Shaping a minibinder against an ECF sigma factor

The target was an RNA polymerase sigma-70 factor of the ECF subfamily, from Oscillospiraceae, or possibly one domain of it.

Target sequence: MYEFENDRDLVELFLSRDAAAVIKTEKRYGKRLNGLAKSFLSDKRDAEECVNDTYLKAWDSIPPQKPDDLFSYLARLCRCTAYNIIEKQKTAKRSAQLVELTHEMEECIPDSSRSSSPDDKFISSLINEFLDTLPRYKCDIFVKRYWFGKSVEQIAIETGFTTSKVKTTLHRTREKLRIFLEKKGVQP

Starting binder, 89 residues: MSKRERAREIYEKLVEEYEKARKRGKATEEEKHEMIYLLRELFELVPNVKQFGFKFIKLVRAYRKARKNSQSFFDIMADLLDDVAKRLR

Computed backbone of the complex, before any changes:
């Protein structure tokens, strides 16, 4: 692998702040870098953004960085950039899951902030009583969803049930909880 | 590392994040997310997790409602932290 002289010329363009640095690097390495980004990111637009961000990071970091192997340096930046994209997507998914969880709870569980709501200890004991009436697998699904905050997909993986079965079980169990609490004089 | 030691480590990190936000009087969306996810990890390690469920649901409601005012989020989190501390002793 004796490509250092070619990479040195490209690196010199970055060091001299020559705008052609990115264009010539893209021409030389663009296909390989896109392929690498696609190995981490299944969405084509995410992969393209990853590559674009990689070039920006190279422009901002050379100087003071002076890599001997420009492609290896770009590949490292690309891998880090892809990881950051994946983590941002996980955070956004977690936020959406919390919003969905809030909506589900509004159907069946009292908001004790209301002046007419029963005491929190009383409501908590009723919910525990309800959970003790459930078959073990239904209780497990419910606890994983609402106590552990797991997604339907993760619950399906952990329990071996289909996502459809998990969704149906959660829906029916919420309805049963609502009915149970109403019979005990507690309403959402 | 034992479940108890792991749980204590997560508990201490959660308390640290809570106290930082409490001193400022508000928590950002990201800070609330982090505290909620640390709490979820903690629930998997602590016995008698059923007892936390209603308070956790209240916390999630407070997270959604408390964009302008974090006080109810902080109050519910403090209750949950006390409950967890009892389980770690």
């Amino acid at each position: 692998m004796y490509e250092f002289e070619n990479d040195r010329d490209l690196v010199e363009l970055f060091l001299s702040r020559d705008a052609a640095a990115v264009i010539k690097t893209e021409k030389r390495y663009g296909k390989r870098l896109n392929g690498l980004a696609k190995s981490f990111l299944s969405d084509k637009r995410d992969a393209e953004e990853c590559v674009n961000d990689t070039y920006l990071k190279a422009w901002d970091s050379i100087p003071p960085q002076k890599p001997d192997d420009l492609f290896s340096y770009l590949a490292r930046l690309c891998r880090c950039t892809a990881y950051n994209i994946i983590e941002k997507q996980k955070t956004a998914k977690r936020s959406a899951q919390l919003v969905e969880l809030t909506h589900e709870m509004e159907e069946c569980i009292p908001d004790s902030s209301r002046s007419s709501s029963p005491d929190d200890k009383f409501i908590s004991s009723l919910i525990n009583e309800f959970l003790d009436t459930l078959p073990r697998y239904k209780c497990d699904i419910f606890v994983k969803r609402y106590w552990f905050g797991k997604s339907v997909e993760q619950i399906a993986i952990e329990t071996g049930f289909t996502t459809s079965k998990v969704k149906t079980t959660l829906h029916r169990t919420r309805e049963k909880l609502r009915i149970f609490l109403e019979k005990k004089g507690v309403q959402p | 590392m034992s479940k108890r030691e792991r749980a204590r480590e997560i508990y201490e990190k959660l308390v640290e994040e809570y106290e930082k936000a409490r001193k400022r009087g508000k928590a950002t969306e990201e800070e609330k997310h982090e505290m909620i996810y640390l709490l979820r990890e903690l629930f998997e390690l602590v016995p008698n997790v059923k007892q936390f469920g209603f308070k956790f649901i209240k916390l999630v409601r407070a997270y959604r409602k408390a964009r302008k005012n974090s006080q109810s989020f902080f109050d519910i989190m403090a209750d949950l932290l006390d409950d967890v501390a009892k389980r770690l002793r």

The site was mostly helical, combining hydrophobic target residues such as Leu98, Ile109, Trp147 and Phe148 with charged ones such as Asp120 and Asp132. The binder faced it with helices 2 and 3. All structures and binding effects described here came from prediction, not from experiment. Each variant was compared with the working design, the best so far. Edited residues belong to the binder, and their contact partners to the target.

1. Lys50Arg, Arg61Lys and Tyr63Phe together came out about level with the start in the prediction. Arg50 kept the salt bridge to target Asp132 and added hydrogen bonds to Asn128. Lys61 lost the hydrogen bonds to the backbone of Ile109 and Pro110, and Phe63 only grazed Leu98. Gains and losses may have cancelled, and the start remained the working design.

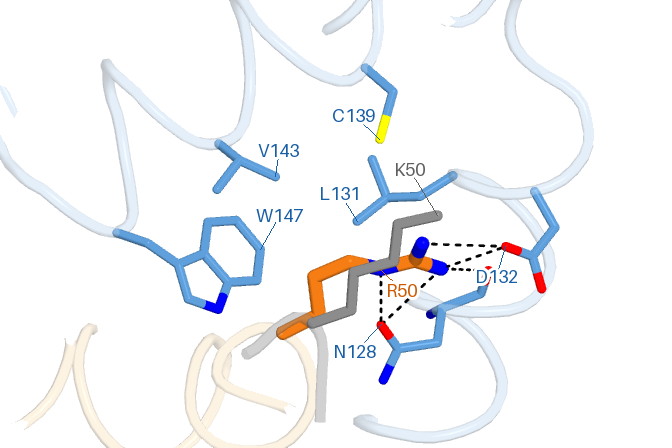
Lys50Arg near Asn128 and Asp132, with the old side chain gray, the new one orange and target residues blue. Dashes in these pictures mark polar contacts in a single prediction; the text goes by what most predictions agree on, which may be fewer bonds.

2. Glu44Met, Lys58Asn, Arg61Ile and Lys65Tyr made little predicted difference and were not kept. Salt bridges to target Lys150, Asp120 and Asp111 disappeared. The binder shifted, placing Ile61 against Asp120 and its own Phe52 against Ile127, Leu131 and Phe142, which perhaps compensated.

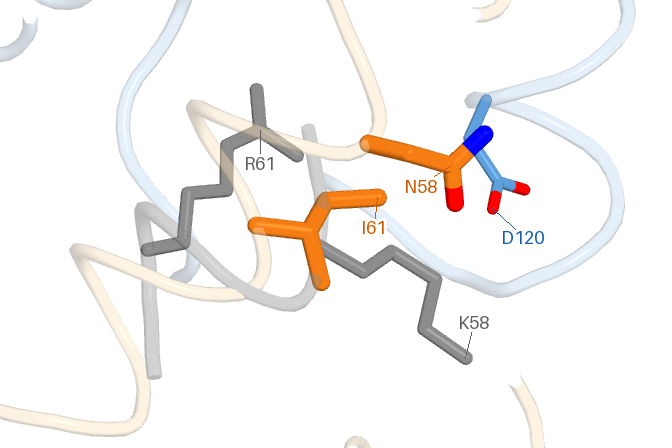
Arg61Ile and Lys58Asn near target Asp120, with the old binder superimposed on the new pose.

3. With Phe43Ala, Gly53Phe and Phe54Met, the variant came out behind and was dropped. It had no reliable predicted placement, so its contacts could not be read. Phe43 had rested on target Phe148, and Phe54 on a patch including Ile109, Ile123 and Ile127; losing either ring might have mattered.

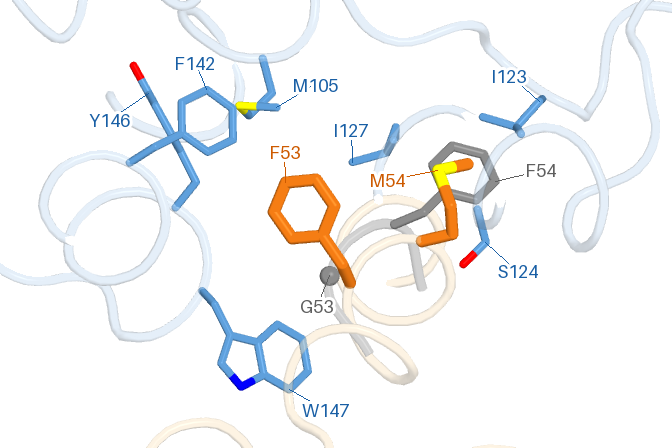
Phe54Met and Gly53Phe near target Met105, Ile127 and Trp147.

4. Arg40Phe, Lys50Arg, Gly53Phe and Phe54Met came out far ahead in the prediction and became the working design. Where Gly53 had hardly reached target Trp147, Phe53 packed against Met105, Ile109, Ile127, Tyr146 and Trp147. Met54 retained most of the old ring's partners, and Arg50 still paired with Asp132. Phe40 extended its position's reach from Phe148 to Leu98, Trp147 and Gly149. Burying more hydrophobic surface plausibly helped, but the edits at 53 and 54 had also appeared in variant 3, so their value seemed to depend on the surrounding residues.

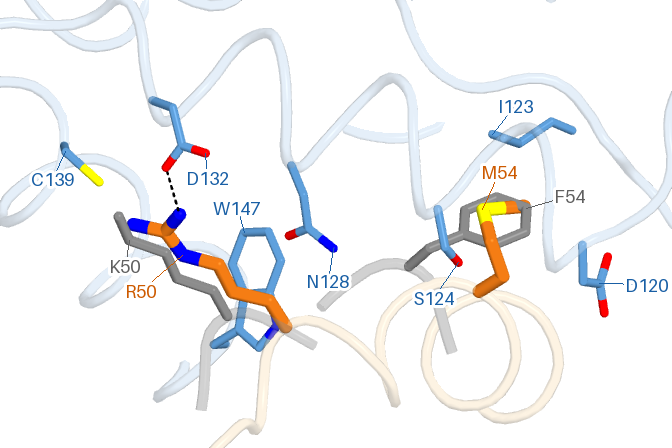
Phe54Met and Lys50Arg near target Ile123, Asn128 and Asp132.

5. Glu34Gln, Phe43Leu and Glu44Lys fell far behind, with no dependable predicted pose, and were discarded. Glu34 and Glu44 had formed salt bridges with target Arg94 and Lys150. Lys44 might have repelled Lys150, while leucine offered Phe148 no aromatic partner.

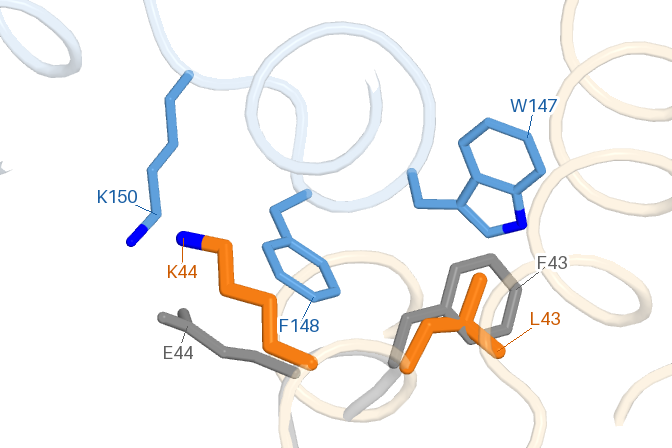
Glu44Lys and Phe43Leu near target Phe148 and Lys150, overlaid on the earlier pose.

6. Glu44Phe, Arg50Glu and Phe53Thr also came out far behind, leaving the working design unchanged. The placement was uncertain, but the chemistry suggested causes: Glu50 put a negative charge where arginine had paired with target Asp132, threonine was too small to replace Phe53's packing, and Phe44 could not form the bridge to Lys150.

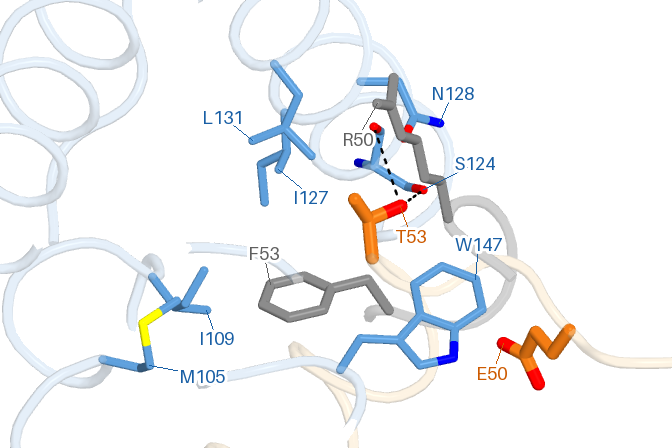
Phe53Thr and Arg50Glu near target Met105, Asn128 and Trp147.

7. The prediction put Arg50Ala, Phe56Tyr and Lys65Arg far behind, without a credible pose, and they were set aside. Phe56 and Lys65 had only brushed the target, making the loss of Arg50's contacts with Asn128, Leu131 and Asp132 the likeliest cause, though an unproven one.

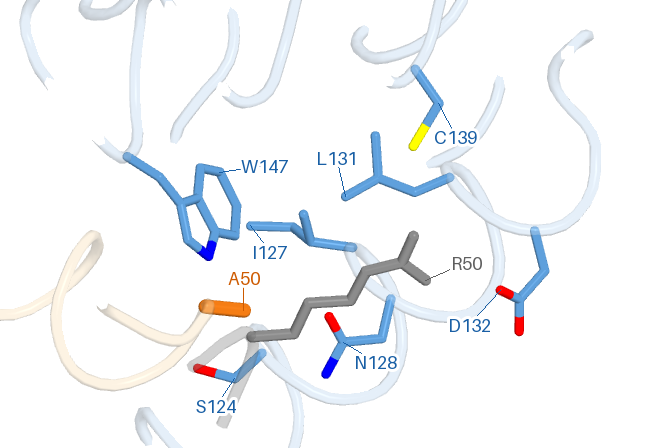
Arg50Ala near target Asn128, Leu131 and Asp132.

8. Met54Glu alone came out far behind and was rejected; the binder no longer had a trustworthy predicted position. Methionine had packed against target Ile109, Asp120, Ile123 and Ser124. A carboxylate there would probably be costly to bury among isoleucines and be repelled by Asp120.

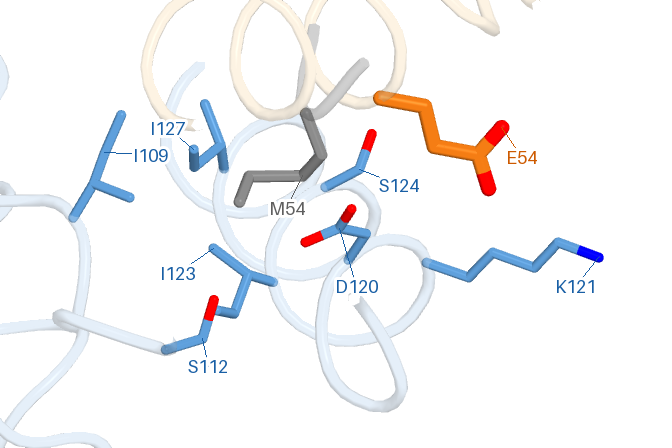
Met54Glu near target Ile109, Asp120 and Ile123.

9. His33Val, Val60Leu and Arg61Lys came out ahead in the prediction and entered the working design. Val33 packed on target Arg94 and Ser95, where histidine had met Thr91 and Ser95. Leu60, longer than valine, reached Leu101 and made a backbone hydrogen bond to Thr102, while binder Arg64 gained contact with His103. Lys61 gave up arginine's salt bridges to Glu106 and Asp111 and its hydrogen bonds, so improved packing may have outweighed those losses.

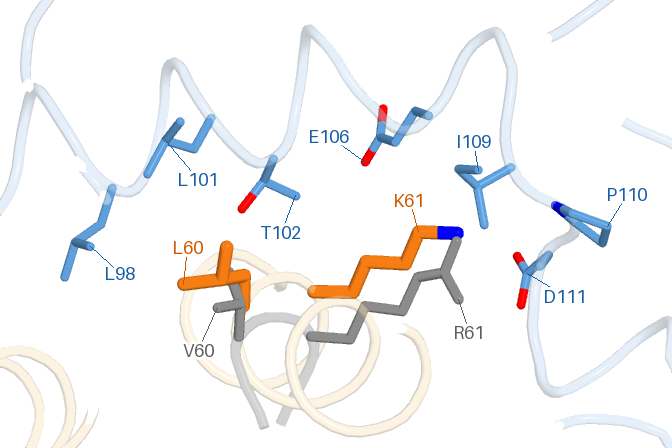
Arg61Lys and Val60Leu near target Leu101, Thr102, Glu106 and Asp111.

10. Glu30Lys, Tyr37Phe, Phe43Glu and Arg50Lys landed far behind, with no secure predicted pose, and were not adopted. Phe37 lacked the hydroxyl for a hydrogen bond to target Gln97, and Glu43 replaced Phe148's aromatic partner with a charge. Glu30 had touched Thr91. Lysine had served at 50 in the start, making Phe43Glu a stronger suspect than that reversal.

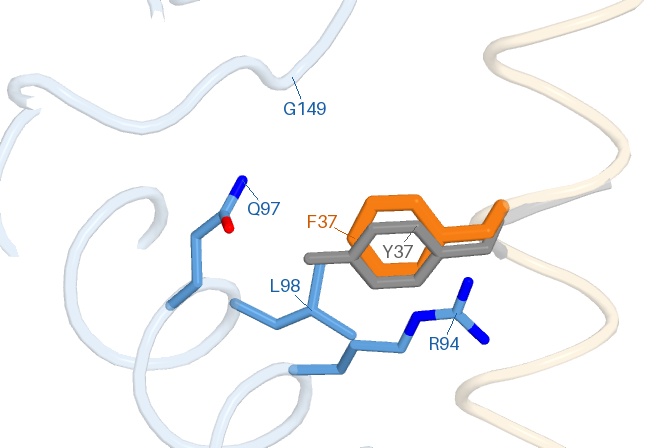
Tyr37Phe near target Arg94, Gln97 and Leu98, overlaid on the earlier pose.

11. Tyr37Asp, Arg50Leu and Phe53Val came out far behind too and were abandoned. The prediction could not place the binder with confidence. Valine probably underfilled the space between target Met105, Ile127 and Trp147, leucine offered no polar group to Asn128, and aspartate brought a charge near Leu98.

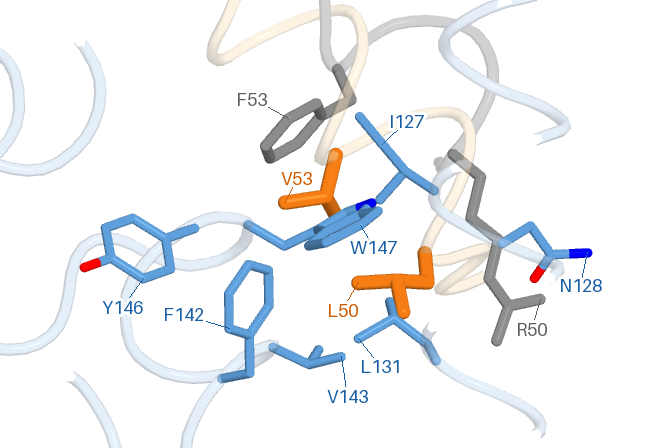
Arg50Leu and Phe53Val near target Ile127, Asn128 and Trp147, overlaid on the earlier pose.

12. Combining Tyr37Leu, Lys55Arg and Lys58Gln left the variant far behind, its predicted pose unreliable, so the working design stood. Tyr37's hydrogen bond to target Gln97 and Lys58's salt bridge to Asp120 were no longer possible; Lys55 had lacked any steady partner. Variant 2 had tolerated losing that bridge, and the contacts gave no clear explanation.

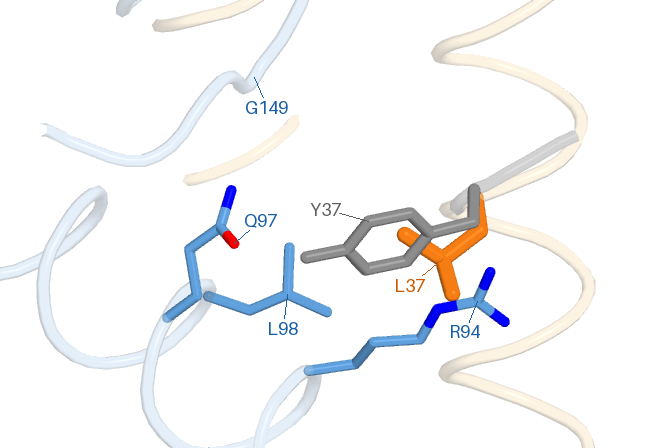
Tyr37Leu near target Arg94, Gln97 and Leu98, overlaid on the earlier pose.

13. Phe40Trp, Glu44Met, Phe53Tyr and Arg64His came out far behind in the prediction and were not retained. Trp40 added contacts with target Leu101 and Trp147. However, Met44 lost the bridge to Lys150, Tyr53 exchanged Ile109 for Tyr146, and His64 touched only Val99, giving up Thr102, His103 and the bridge to Glu106. Extra contacts at one position apparently could not offset losses elsewhere.

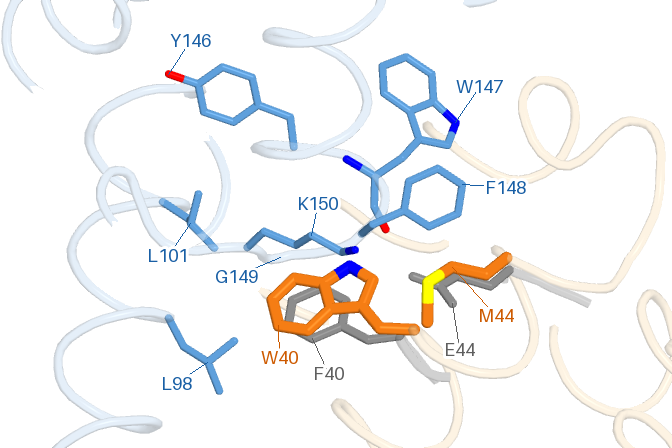
Phe40Trp and Glu44Met near target Trp147, Phe148 and Lys150.

14. Tyr37Lys, Arg50Glu and Met54Phe trailed far behind, lacking a convincing predicted pose, and were dropped. Lys37 would have faced the like-charged target Arg94, and Glu50 the like-charged Asp132. Phe54 had fitted the start, but might now have crowded binder Phe53.

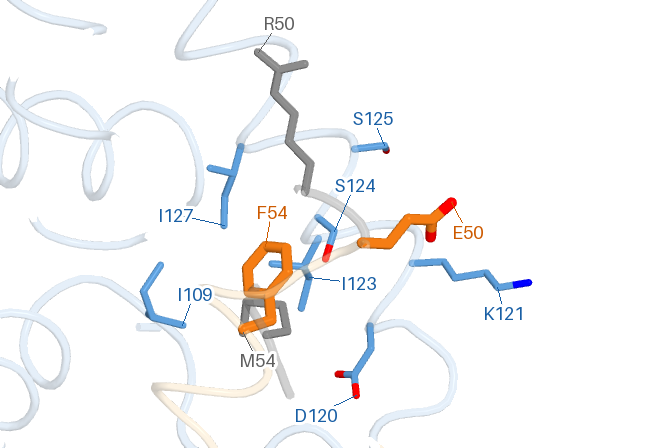
Met54Phe and Arg50Glu near target Ile109, Ile123 and Ile127, overlaid on the earlier pose.

15. For Phe40Met, Glu44Asp, Lys58Met and Arg64Gln, the predicted result was again far behind, with the placement in doubt, and none was kept. They removed the ring against target Leu98 and Phe148, shortened the acid reaching Lys150, and neutralized the partners of Asp120 and Glu106. Any of these could have contributed.

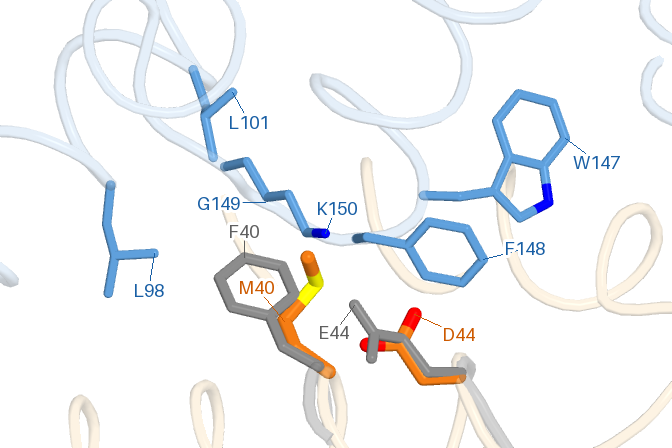
Phe40Met and Glu44Asp near target Leu98, Phe148 and Lys150, overlaid on the earlier pose.

16. Tyr37Ala came out roughly even in the prediction and was not carried forward. Alanine only skimmed target Arg94, losing the packing on Leu98 and the hydrogen bond to Gln97. Tyrosine therefore seemed dispensable, and its removal alone was unlikely to explain variants 10, 11, 12 and 14.

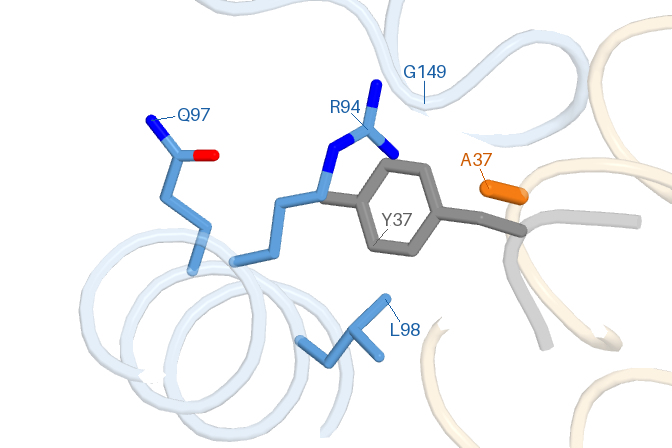
Tyr37Ala near target Arg94, Gln97 and Leu98.

17. Pro47Gly came out ahead in the prediction and joined the working design. Neither residue, in the loop between helices 2 and 3, steadily touched the target. Elsewhere, binder Arg50 regained Leu131 and Lys61 packed on Glu106, while Leu60 lost its hydrogen bond and Glu44 neared the like-charged Glu158. A more flexible loop may have let the helices settle, but the contacts did not establish why.

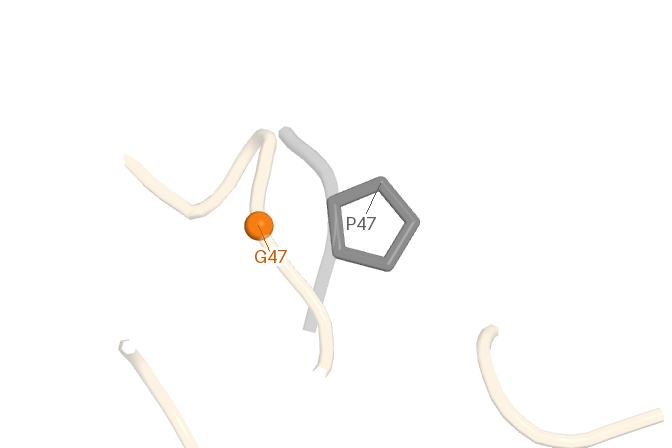
Pro47Gly, with the old binder superimposed on the new pose and no target residue near enough to draw.

The overall best was variant 17, which combined the edits of variants 4, 9 and 17. It came out far ahead of the start, with a confidently predicted interface.

Final binder: MSKRERAREIYEKLVEEYEKARKRGKATEEEKVEMIYLLFELFELVGNVRQFFMKFIKLLKAYRKARKNSQSFFDIMADLLDDVAKRLR

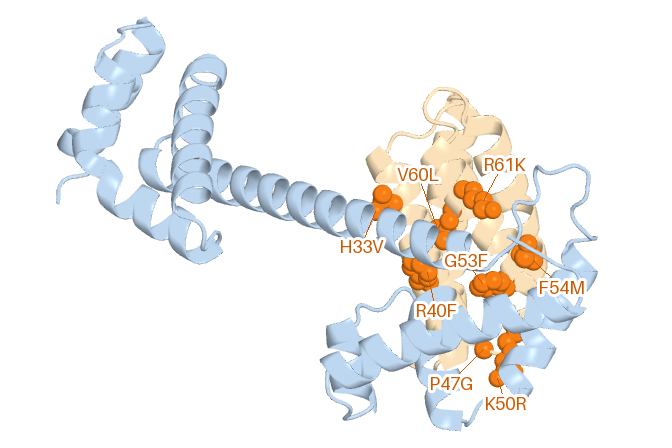
The final complex, with the target pale blue, the binder pale orange and side chains differing from the start as orange spheres.

Against this target, the predictions favored a hydrophobic center: binder Phe40 against target Leu98, Trp147 and Phe148, Phe43 against Phe148, Phe53 among Met105, Ile127 and Trp147, and an uncharged Met54 beside Ile109 and Ile123. Around it they favored complementary charges, with Arg50 facing Asp132, Arg64 facing Glu106 and, less decisively, Glu44 facing Lys150 and Lys58 facing Asp120. Val33, Leu60 and Lys61 helped as a group, glycine suited loop position 47, and position 37 needed no large side chain.

The clearest thing to avoid was an acid at 54. The predictions also disfavored variants that replaced Phe43, shrank Phe53 or removed the positive charge at 50, although those edits were always accompanied by others.